Mutating an antibody against the molybdopterin synthase sulfur carrier subunit

The antibody Fv studied here covered a largely helical surface of the molybdopterin synthase sulfur carrier subunit from a Thermoproteota archaeon. On that surface, an exposed phenylalanine lay among glutamates and arginines. All structures and binding effects described below were predicted by computation, and none was measured.

Target sequence: MMKVKVKFFSVLRDAAGVKEALVELRDGAKVSELLEELYFRWPKLRDERDVIVLVNGKPSSSLELKEGDEVALIPPVSGG

Starting antibody: VH: QVQLVQSGAEVKKPGASVKVSCKASGYTFTTYYLSWVRQAPGQGLEWMGVIFTPDDTRYAQKLQGRVTMTTDTSTSTAYMELRSLRSDDTAVYYCARLPTGDSNVWGQGTTVTVSS VL: DIQMTQSPSSLSASVGDRVTITCRASEDIEDFVSWYQQKPGKAPKLLIYAADSLQTGVPSRFSGSGSGTDFTLTISSLQPEDFATYYCQQRTNQITFGQGTKLEIK

Predicted structure:
Amino acid sequence: MMKVKVKFFSVLRDAAGVKEALVELRDGAKVSELLEELYFRWPKLRDERDVIVLVNGKPSSSLELKEGDEVALIPPVSGG
Amino acid sequence: QVQLVQSGAEVKKPGASVKVSCKASGYTFTTYYLSWVRQAPGQGLEWMGVIFTPDDTRYAQKLQGRVTMTTDTSTSTAYMELRSLRSDDTAVYYCARLPTGDSNVWGQGTTVTVSS
Amino acid sequence: DIQMTQSPSSLSASVGDRVTITCRASEDIEDFVSWYQQKPGKAPKLLIYAADSLQTGVPSRFSGSGSGTDFTLTISSLQPEDFATYYCQQRTNQITFGQGTKLEIK
């Protein structure tokens, strides 16, 4: 098991009710597995389509996550 | 290492209630969702609901109003209570961690028989 | 609720056959699908998660594919121990199982 830190931005903070969370995943989990866990935990996150995912500040598509990675979820239209 | 151990078989009459326990070990109990899934004889798997905290407990729509899921974190034990039992509630009841990968663990199942 | 329609309901096959079981979700669920094997009197056993990821300890003859709404479990060369019932499962905001596919020896 490994832990990643997830940060929510803009309207996604309201959907999650928190600014950030620690999430446990299997070692070597992909970003899609993290998203599945996040959407199960905070279903309102799925109301926002096309969420941008950054892993340690870089755009993600299919990266394998590592212990201590920092994952940012950002809506495609920046909130003000 | 990670184990979910359930309480023993139960026989109930229609209209009664049943409470099944699920004792967890080998992991930090408060960090995972725990689902309850049942299976009637010869039938498929039916998800009943999930508990994380009292404030994050969700039930399948079919069972809303008849089921209550609780936890006792001091004993790492989850409970599922099903009220107003009917004969079609006869099933094997499982507790399970249903995340992906090696986080997926099932209890051994608890047979509940509802007969008049 | 998201419905998972599993096909076929039952299947007869011989050892060595290639077997394909499908699930269709009632809406786009990305790759949030798992596949389970269940033998009589036992709890289900996870085979595949995230649509195509093989669970540790599961033989490589099992594979999964699909995304969106259509998903497939394949057994490339059926073995005697593979006769069981198979379920797909989605996990979004709730959890839904397919109705199952009973795989029997021909």
């Amino acid at each position: 098991m490994m832990k990643v830190k997830v940060k929510f931005f803009s309207v996604l903070r309201d959907a999650a009710g928190v600014k950030e969370a620690l999430v446990e995943l299997r070692d070597g989990a992909k970003v899609s597995e993290l998203l599945e866990e996040l959407y199960f935990r905070w279903p309102k996150l799925r109301d926002e389509r096309d969420v941008i995912v950054l892993v340690n500040g870089k755009p993600s598509s299919s990266l394998e996550l590592k212990e201590g990675d920092e994952v940012a979820l950002i809506p495609p239209v920046s909130g003000g | 290492q990670v184990q979910l151990v359930q309480s023993g078989a139960e026989v109930k009459k229609p209209g009664a209630s049943v409470k099944v326990s699920c004792k967890a070990s080998g992991y930090t109990f408060t960090t995972y969702y725990l689902s309850w899934v049942r299976q009637a004889p010869g039938q498929g798997l039916e998800w009943m609901g999930v508990i994380f905290t009292p404030d994050d407990t969700r039930y399948a729509q079919k069972l809303q109003g008849r089921v209550t899921m609780t936890t006792d974190t001091s004993t790492s034990t989850a409970y599922m209570e099903l009220r107003s039992l009917r004969s079609d509630d006869t099933a094997v009841y499982y507790c399970a961690r249903l995340p992906t990968g090696d986080s997926n663990v099932w209890g051994q199942g608890t047979t509940v028989t509802v007969s008049s | 609720d998201i419905q998972m329609t599993q096909s076929p309901s039952s299947l007869s096959a011989s050892v060595g056959d290639r077997v394909t079981i499908t699930c269709r979700a009632s809406e786009d669920i990305e790759d949030f699908v798992s596949w389970y094997q269940q033998k009589p009197g036992k709890a289900p056993k996870l085979l595949i998660y995230a649509a195509d990821s093989l669970q540790t300890g599961v033989p490589s003859r099992f594979s999964g594919s699909g995304s969106g709404t259509d998903f497939t479990l394949t057994i490339s060369s059926l073995q005697p121990e593979d006769f069981a019932t198979y379920y797909c499962q989605q996990r979004t905001n709730q959890i839904t199982f397919g109705q199952g596919t009973k795989l029997e020896i021909k």

Residues were numbered sequentially along each chain, not by an antibody convention. Each round added mutations to the baseline, the best design up to that point.

Round 1 combined heavy-chain Tyr33Ile in CDR-H1 with light-chain Arg91Pro in CDR-L3. The tyrosine had rested against target Phe40 and Arg41, while the arginine had touched target Phe40 and formed salt bridges with Glu36 and Glu37. Predicted affinity fell sharply, and the starting design remained the baseline. The variant could not be placed reliably on the target. Proline removed a charge and may have distorted the loop, but neither mutation was tested alone.

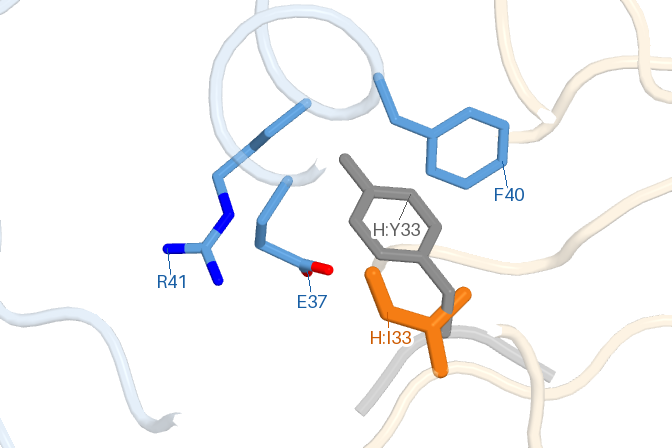
Heavy-chain Tyr33Ile is overlaid on the earlier pose, with the old side chain gray, the new one orange, and target Glu37, Phe40 and Arg41 blue. Each close-up shows one of several predicted models, with close polar atoms joined by dashes; the discussion ignores those that don't recur across predictions.

Round 2 paired light-chain Arg91Ala, at the same glutamate-facing position, with heavy-chain Arg58Met in CDR-H2, where the arginine had hydrogen-bonded to the backbone of target Phe40. This variant was predicted to bind far worse and was dropped. No dependable complex emerged, plausibly because neither nonpolar replacement could supply an arginine's polar bonds.

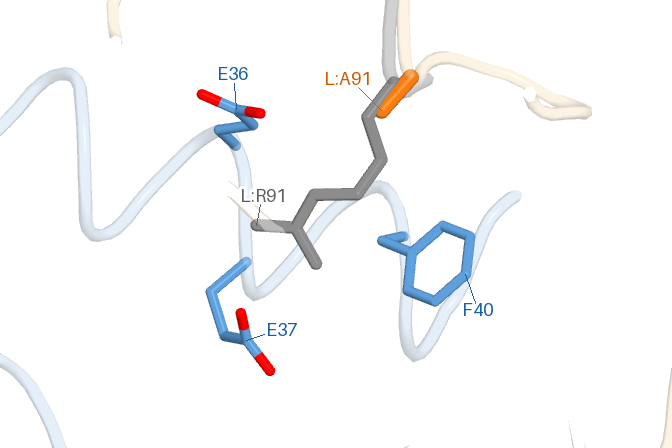
Light-chain Arg91Ala is overlaid on the earlier pose beside target Glu36, Glu37 and Phe40.

Round 3 introduced heavy-chain Thr31Asp and Tyr33Asp in CDR-H1. The threonine had only grazed target Glu24, whereas the tyrosine had lain against Phe40 and Arg41. The pair greatly outperformed the starting design in silico and became the baseline. Heavy-chain Asp31 formed a salt bridge with target Lys3. In the neighboring CDR-H2, Phe52 gained contact with target Phe40, Asp56 paired with target Arg41, and Arg58 met target Pro43. Removing the bulky tyrosine may have let that loop settle closer. The gains apparently outweighed placing the new aspartates near like charges, target Glu24 and Glu37 respectively.

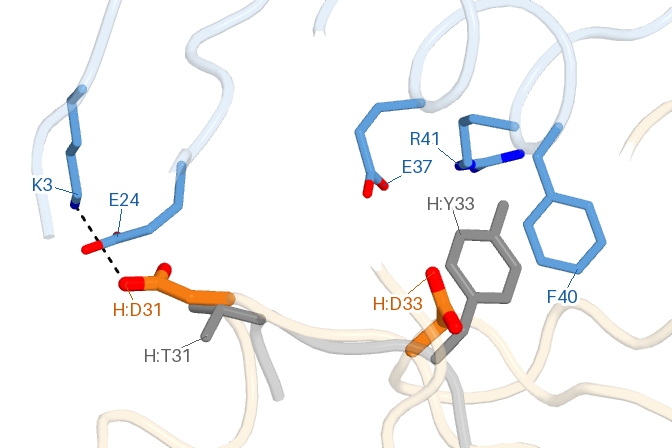
Heavy-chain Thr31Asp and Tyr33Asp are shown with target Lys3, Glu24, Glu37, Phe40 and Arg41.

Round 4 made heavy-chain Pro99Gly and Thr100Ser in CDR-H3. The proline had brushed target Glu37, and the threonine had hydrogen-bonded to target Glu33. Predicted affinity rose, and both mutations were carried forward. Serine kept the hydrogen bond and also fitted against Glu33, while glycine remained marginal. Heavy-chain Tyr32 left target Met1 and Glu24 to lie against Glu37 and hydrogen-bond to it. A smaller, more flexible loop may have permitted this adjustment.

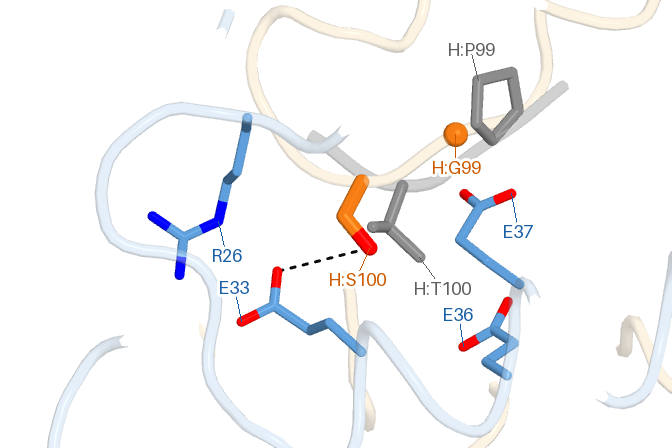
Heavy-chain Pro99Gly and Thr100Ser appear with target Arg26, Glu33, Glu36 and Glu37.

Round 5 tested heavy-chain Arg97Thr in CDR-H3 and light-chain Asp28Glu in CDR-L1. The arginine had formed a salt bridge with target Glu24, and the aspartate had scarcely reached target Arg46. The variant was expected to be a weaker binder and was set aside. Light-chain Glu28 made a backbone hydrogen bond to Arg46, but heavy-chain Thr97 found no steady partner, and heavy-chain Tyr32 lost target Glu37. These losses probably outweighed the contacts gained elsewhere.

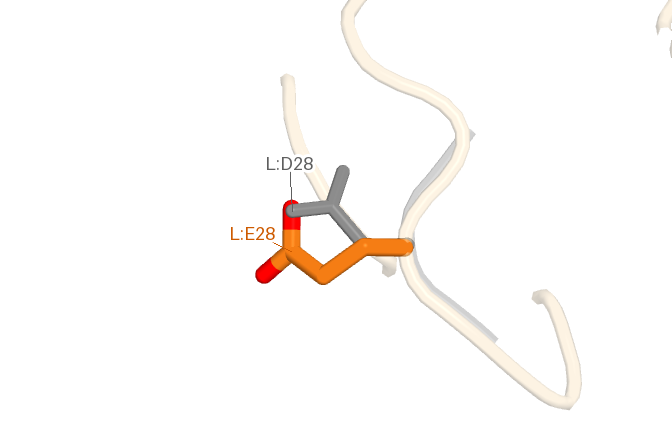
Light-chain Asp28Glu is shown with no target residue close enough to be drawn.

Round 6 brought heavy-chain Asp56Ser and Asp102Gln. The first aspartate had paired with target Arg41, while the second, in CDR-H3, had lightly touched target Met1 and Arg26. By the model, the variant was far less likely to bind, so the baseline stood. The glutamine remained peripheral, and the serine held no lasting contact. Loss of the Arg41 salt bridge was the likeliest explanation.

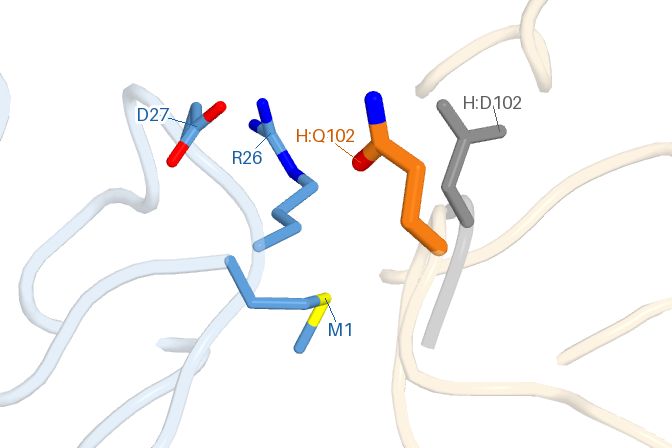
Heavy-chain Asp102Gln appears near target Met1, Arg26 and Asp27.

Round 7 combined light-chain Tyr49Asp in the framework with Thr92Val in CDR-L3. The tyrosine had lain against target Arg26 and Glu33, hydrogen-bonding to the former, and the threonine had skimmed target Tyr39, Phe40 and Arg46. The pair badly underperformed in silico and was discarded. No trustworthy pose was obtained. An aspartate might have suited Arg26, but it offered less surface than the ring and could have repelled Glu33.

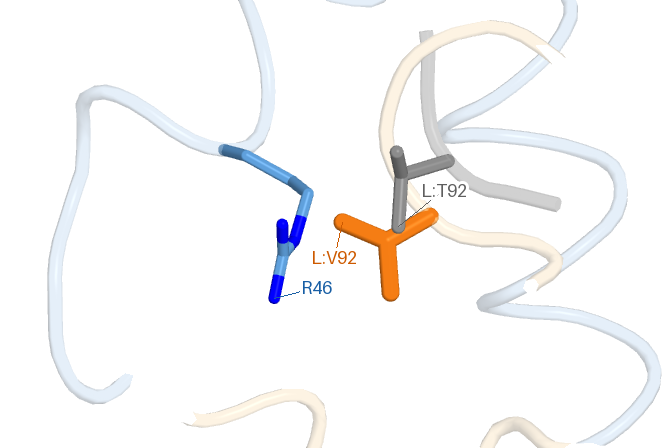
Light-chain Thr92Val is overlaid on the earlier pose next to target Arg46.

Round 8 made heavy-chain Phe52Pro in CDR-H2 and light-chain Ile95Tyr in CDR-L3. Both original residues had pressed against target Phe40, and the phenylalanine also against Arg41. Predicted affinity dropped steeply, leaving the baseline unchanged. The antibody's placement became uncertain. Removing one wall of the pocket around Phe40 while enlarging another may have spoiled its shape.

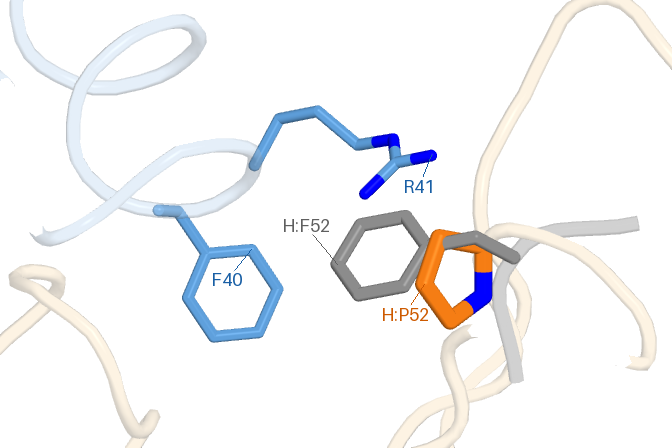
Heavy-chain Phe52Pro is overlaid on the earlier pose with target Phe40 and Arg41.

Round 9 paired heavy-chain Asp31Glu with light-chain Tyr49Ala. The aspartate had held target Lys3 through close contact and a salt bridge, and the tyrosine had covered target Arg26 and Glu33. The variant was predicted to bind much worse and was not kept. Glutamate preserved the salt bridge, but alanine hardly reached Glu33. The pose shifted, loosening heavy-chain contacts with target Met1, Glu33 and Glu37. The framework tyrosine may therefore have helped to orient the antibody.

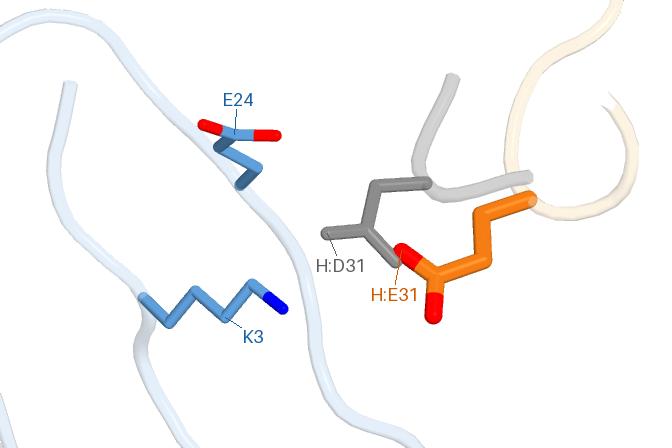
Heavy-chain Asp31Glu is shown with target Lys3 and Glu24.

Round 10 tested heavy-chain Tyr32Asn and light-chain Arg91Tyr. The CDR-H1 tyrosine had hydrogen-bonded to target Glu37, one of the glutamates paired with the arginine. A far weaker binder was expected, and the baseline was retained. The model offered no reliable arrangement, perhaps because both mutations withdrew partners from the same acidic patch.

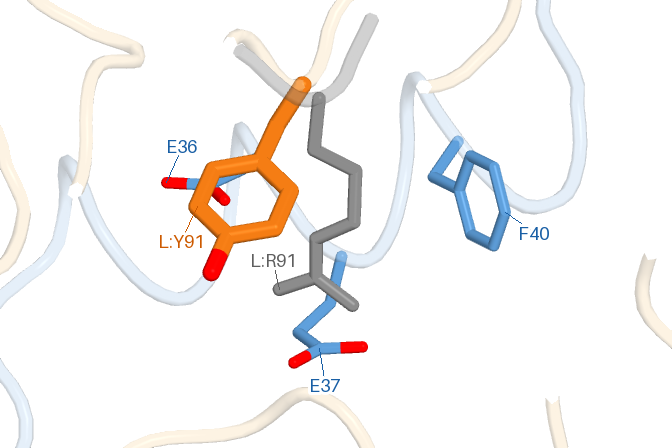
Light-chain Arg91Tyr is overlaid on the earlier pose among target Glu36, Glu37 and Phe40.

Round 11 introduced heavy-chain Phe52Met and Gly101Ala. The phenylalanine had leaned on target Phe40 and Arg41, and the CDR-H3 glycine had just reached target Arg26. Predicted affinity fell a long way, so neither was adopted. Methionine kept the same partners and alanine made firmer contact with Arg26, but heavy-chain Tyr32 switched from target Glu37 to Glu24. That rearrangement may have contributed, although the contacts did not readily explain so large a loss.

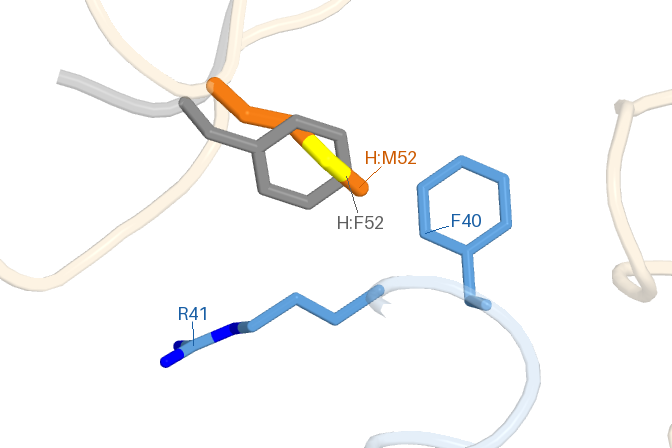
Heavy-chain Phe52Met appears beside target Phe40 and Arg41.

Round 12 combined light-chain Ser53Gln in CDR-L2 with light-chain Arg91Tyr. The serine had made no steady contact, whereas the arginine had engaged target Glu36, Glu37 and Phe40. The model rated this variant much less likely to bind, and it was dropped. Its pose was unresolved. Because the serine had not been a contact residue, suspicion fell mainly on the lost arginine.

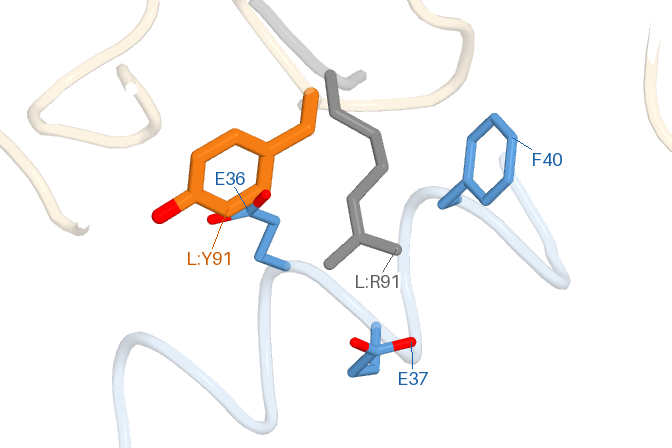
Light-chain Arg91Tyr is laid onto the earlier pose with target Glu36, Glu37 and Phe40.

Round 13 made heavy-chain Ser100Arg and light-chain Thr92Phe. The serine had hydrogen-bonded to target Glu33, and the threonine had sat at the fringe of target Tyr39, Phe40 and Arg46. In silico, the pair underperformed by a wide margin and was rejected. Yet the arginine formed salt bridges with target Glu33 and Glu36, and the phenylalanine lay against Arg46 with a backbone hydrogen bond. Meanwhile, heavy-chain Arg58 traded target Phe40 and Pro43 for the Arg41 backbone, and light-chain Phe32 lost target Leu35. The larger side chains may have won local contacts at the expense of overall fit.

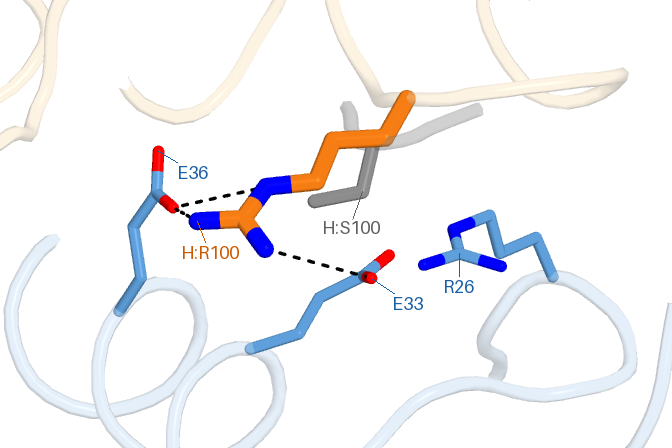
Heavy-chain Ser100Arg is shown with target Arg26, Glu33 and Glu36.

Round 14 tested heavy-chain Leu34Ile in CDR-H1 and Ser103Asp in CDR-H3. The leucine had lacked a steady target partner, and the serine had touched target Met1. Binding was predicted to be far worse, and the baseline held. No credible pose was available to show why. An added negative charge near target Glu24, or disturbed packing within the antibody, could have been responsible.

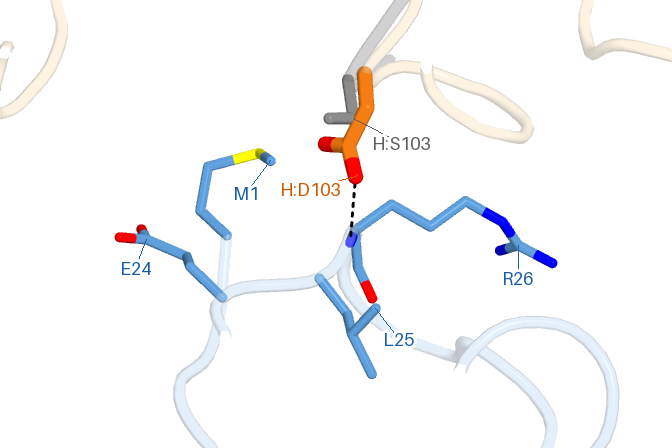
Heavy-chain Ser103Asp appears with target Met1, Glu24, Leu25 and Arg26.

Round 15 changed adjacent light-chain residues with Gln94Leu and Ile95Tyr. The glutamine had grazed target Phe40, and the isoleucine had rested against it. The variant was expected to be a much weaker binder and was discarded. As in round 8, it could not be positioned with confidence, suggesting that tyrosine was too large for light-chain position 95.

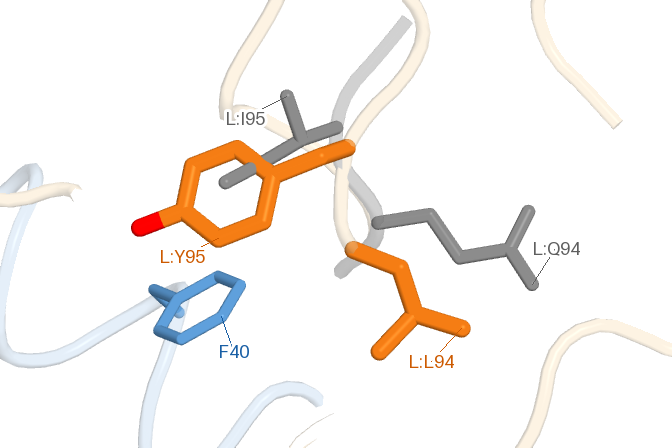
Light-chain Gln94Leu and Ile95Tyr are shown near target Phe40.

Round 16 paired heavy-chain Arg58Met with light-chain Arg91Lys. The first arginine had contacted target Pro43 and the Phe40 backbone, and the second had bridged target Glu36 and Glu37. Predicted affinity plunged, and the baseline stayed. No clear binding mode emerged. Lysine kept the charge but may have lacked the necessary hydrogen-bonding geometry, although the heavy-chain mutation could equally have caused the loss.

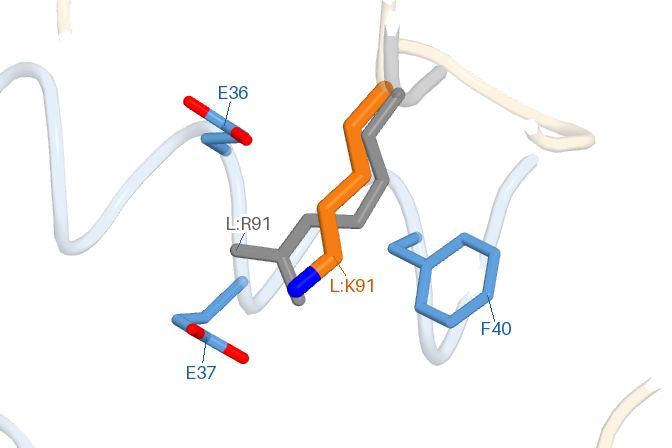
Light-chain Arg91Lys is overlaid on the earlier pose beside target Glu36, Glu37 and Phe40.

Round 17 introduced light-chain Glu30Asp in CDR-L1 and Ile95Val in CDR-L3. The glutamate had formed a salt bridge with target Arg46, and the isoleucine had contacted target Phe40. The variant was predicted to bind better and became the baseline. Both shorter side chains kept those interactions, and light-chain Phe32 gained contact with Arg46. The trimming may have allowed a closer fit without changing the chemistry.

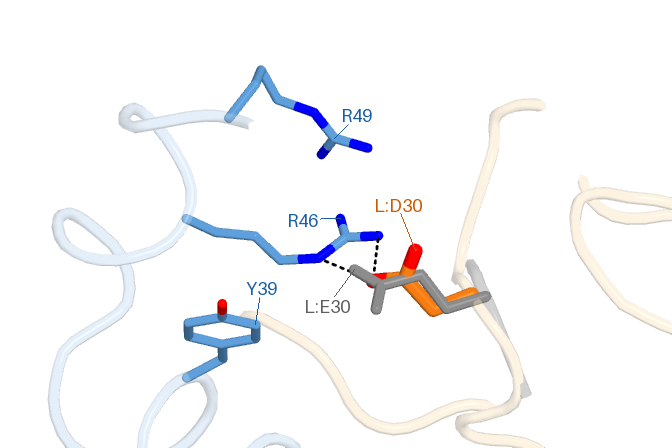
Light-chain Glu30Asp appears with target Tyr39, Arg46 and Arg49.

The design from round 17 was the best overall and was predicted to bind far better than the start. It carried heavy-chain Thr31Asp, Tyr33Asp, Pro99Gly and Thr100Ser, together with light-chain Glu30Asp and Ile95Val.

Final antibody: VH: QVQLVQSGAEVKKPGASVKVSCKASGYTFTDYDLSWVRQAPGQGLEWMGVIFTPDDTRYAQKLQGRVTMTTDTSTSTAYMELRSLRSDDTAVYYCARLGSGDSNVWGQGTTVTVSS VL: DIQMTQSPSSLSASVGDRVTITCRASEDIDDFVSWYQQKPGKAPKLLIYAADSLQTGVPSRFSGSGSGTDFTLTISSLQPEDFATYYCQQRTNQVTFGQGTKLEIK

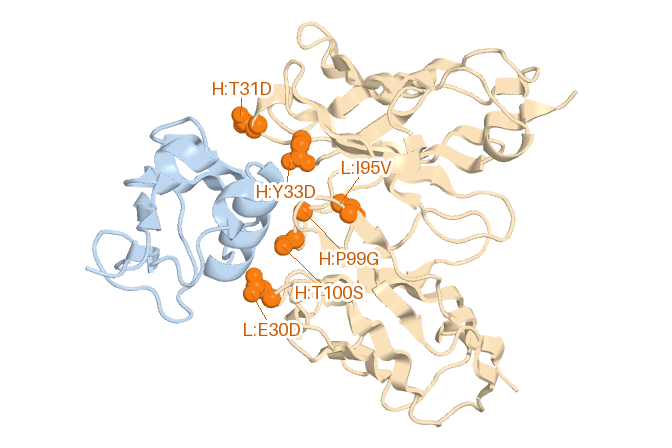
The whole final complex is shown with the target pale blue, the antibody pale orange, and side chains that differ from the start as orange spheres.

The predictions favored a binder that enclosed target Phe40 in a snug, largely nonpolar pocket, formed by heavy-chain Val50 and Phe52 and light-chain Val95. Around it, they favored complementary charges. Light-chain Arg91 faced target Glu36 and Glu37, and heavy-chain Arg97 faced target Glu24. Aspartates at heavy-chain positions 31 and 56 and light-chain positions 30 and 28 met target Lys3, Arg41, Arg46 and Arg49, respectively, while heavy-chain Arg58 held the target backbone. Aromatic residues completed the interface, with heavy-chain Tyr32 on target Glu37, light-chain Tyr49 on target Arg26 and Glu33, and light-chain Phe32 along the helical face.

The preferred designs also had small residues at heavy-chain positions 33 and 99 through 101. The predictions argued against removing established salt bridges, replacing the aromatic residues of the final interface, or adding bulk at light-chain position 95 or heavy-chain position 100, even where new contacts appeared. Because every round changed two residues, these preferences remained inferences about the individual positions.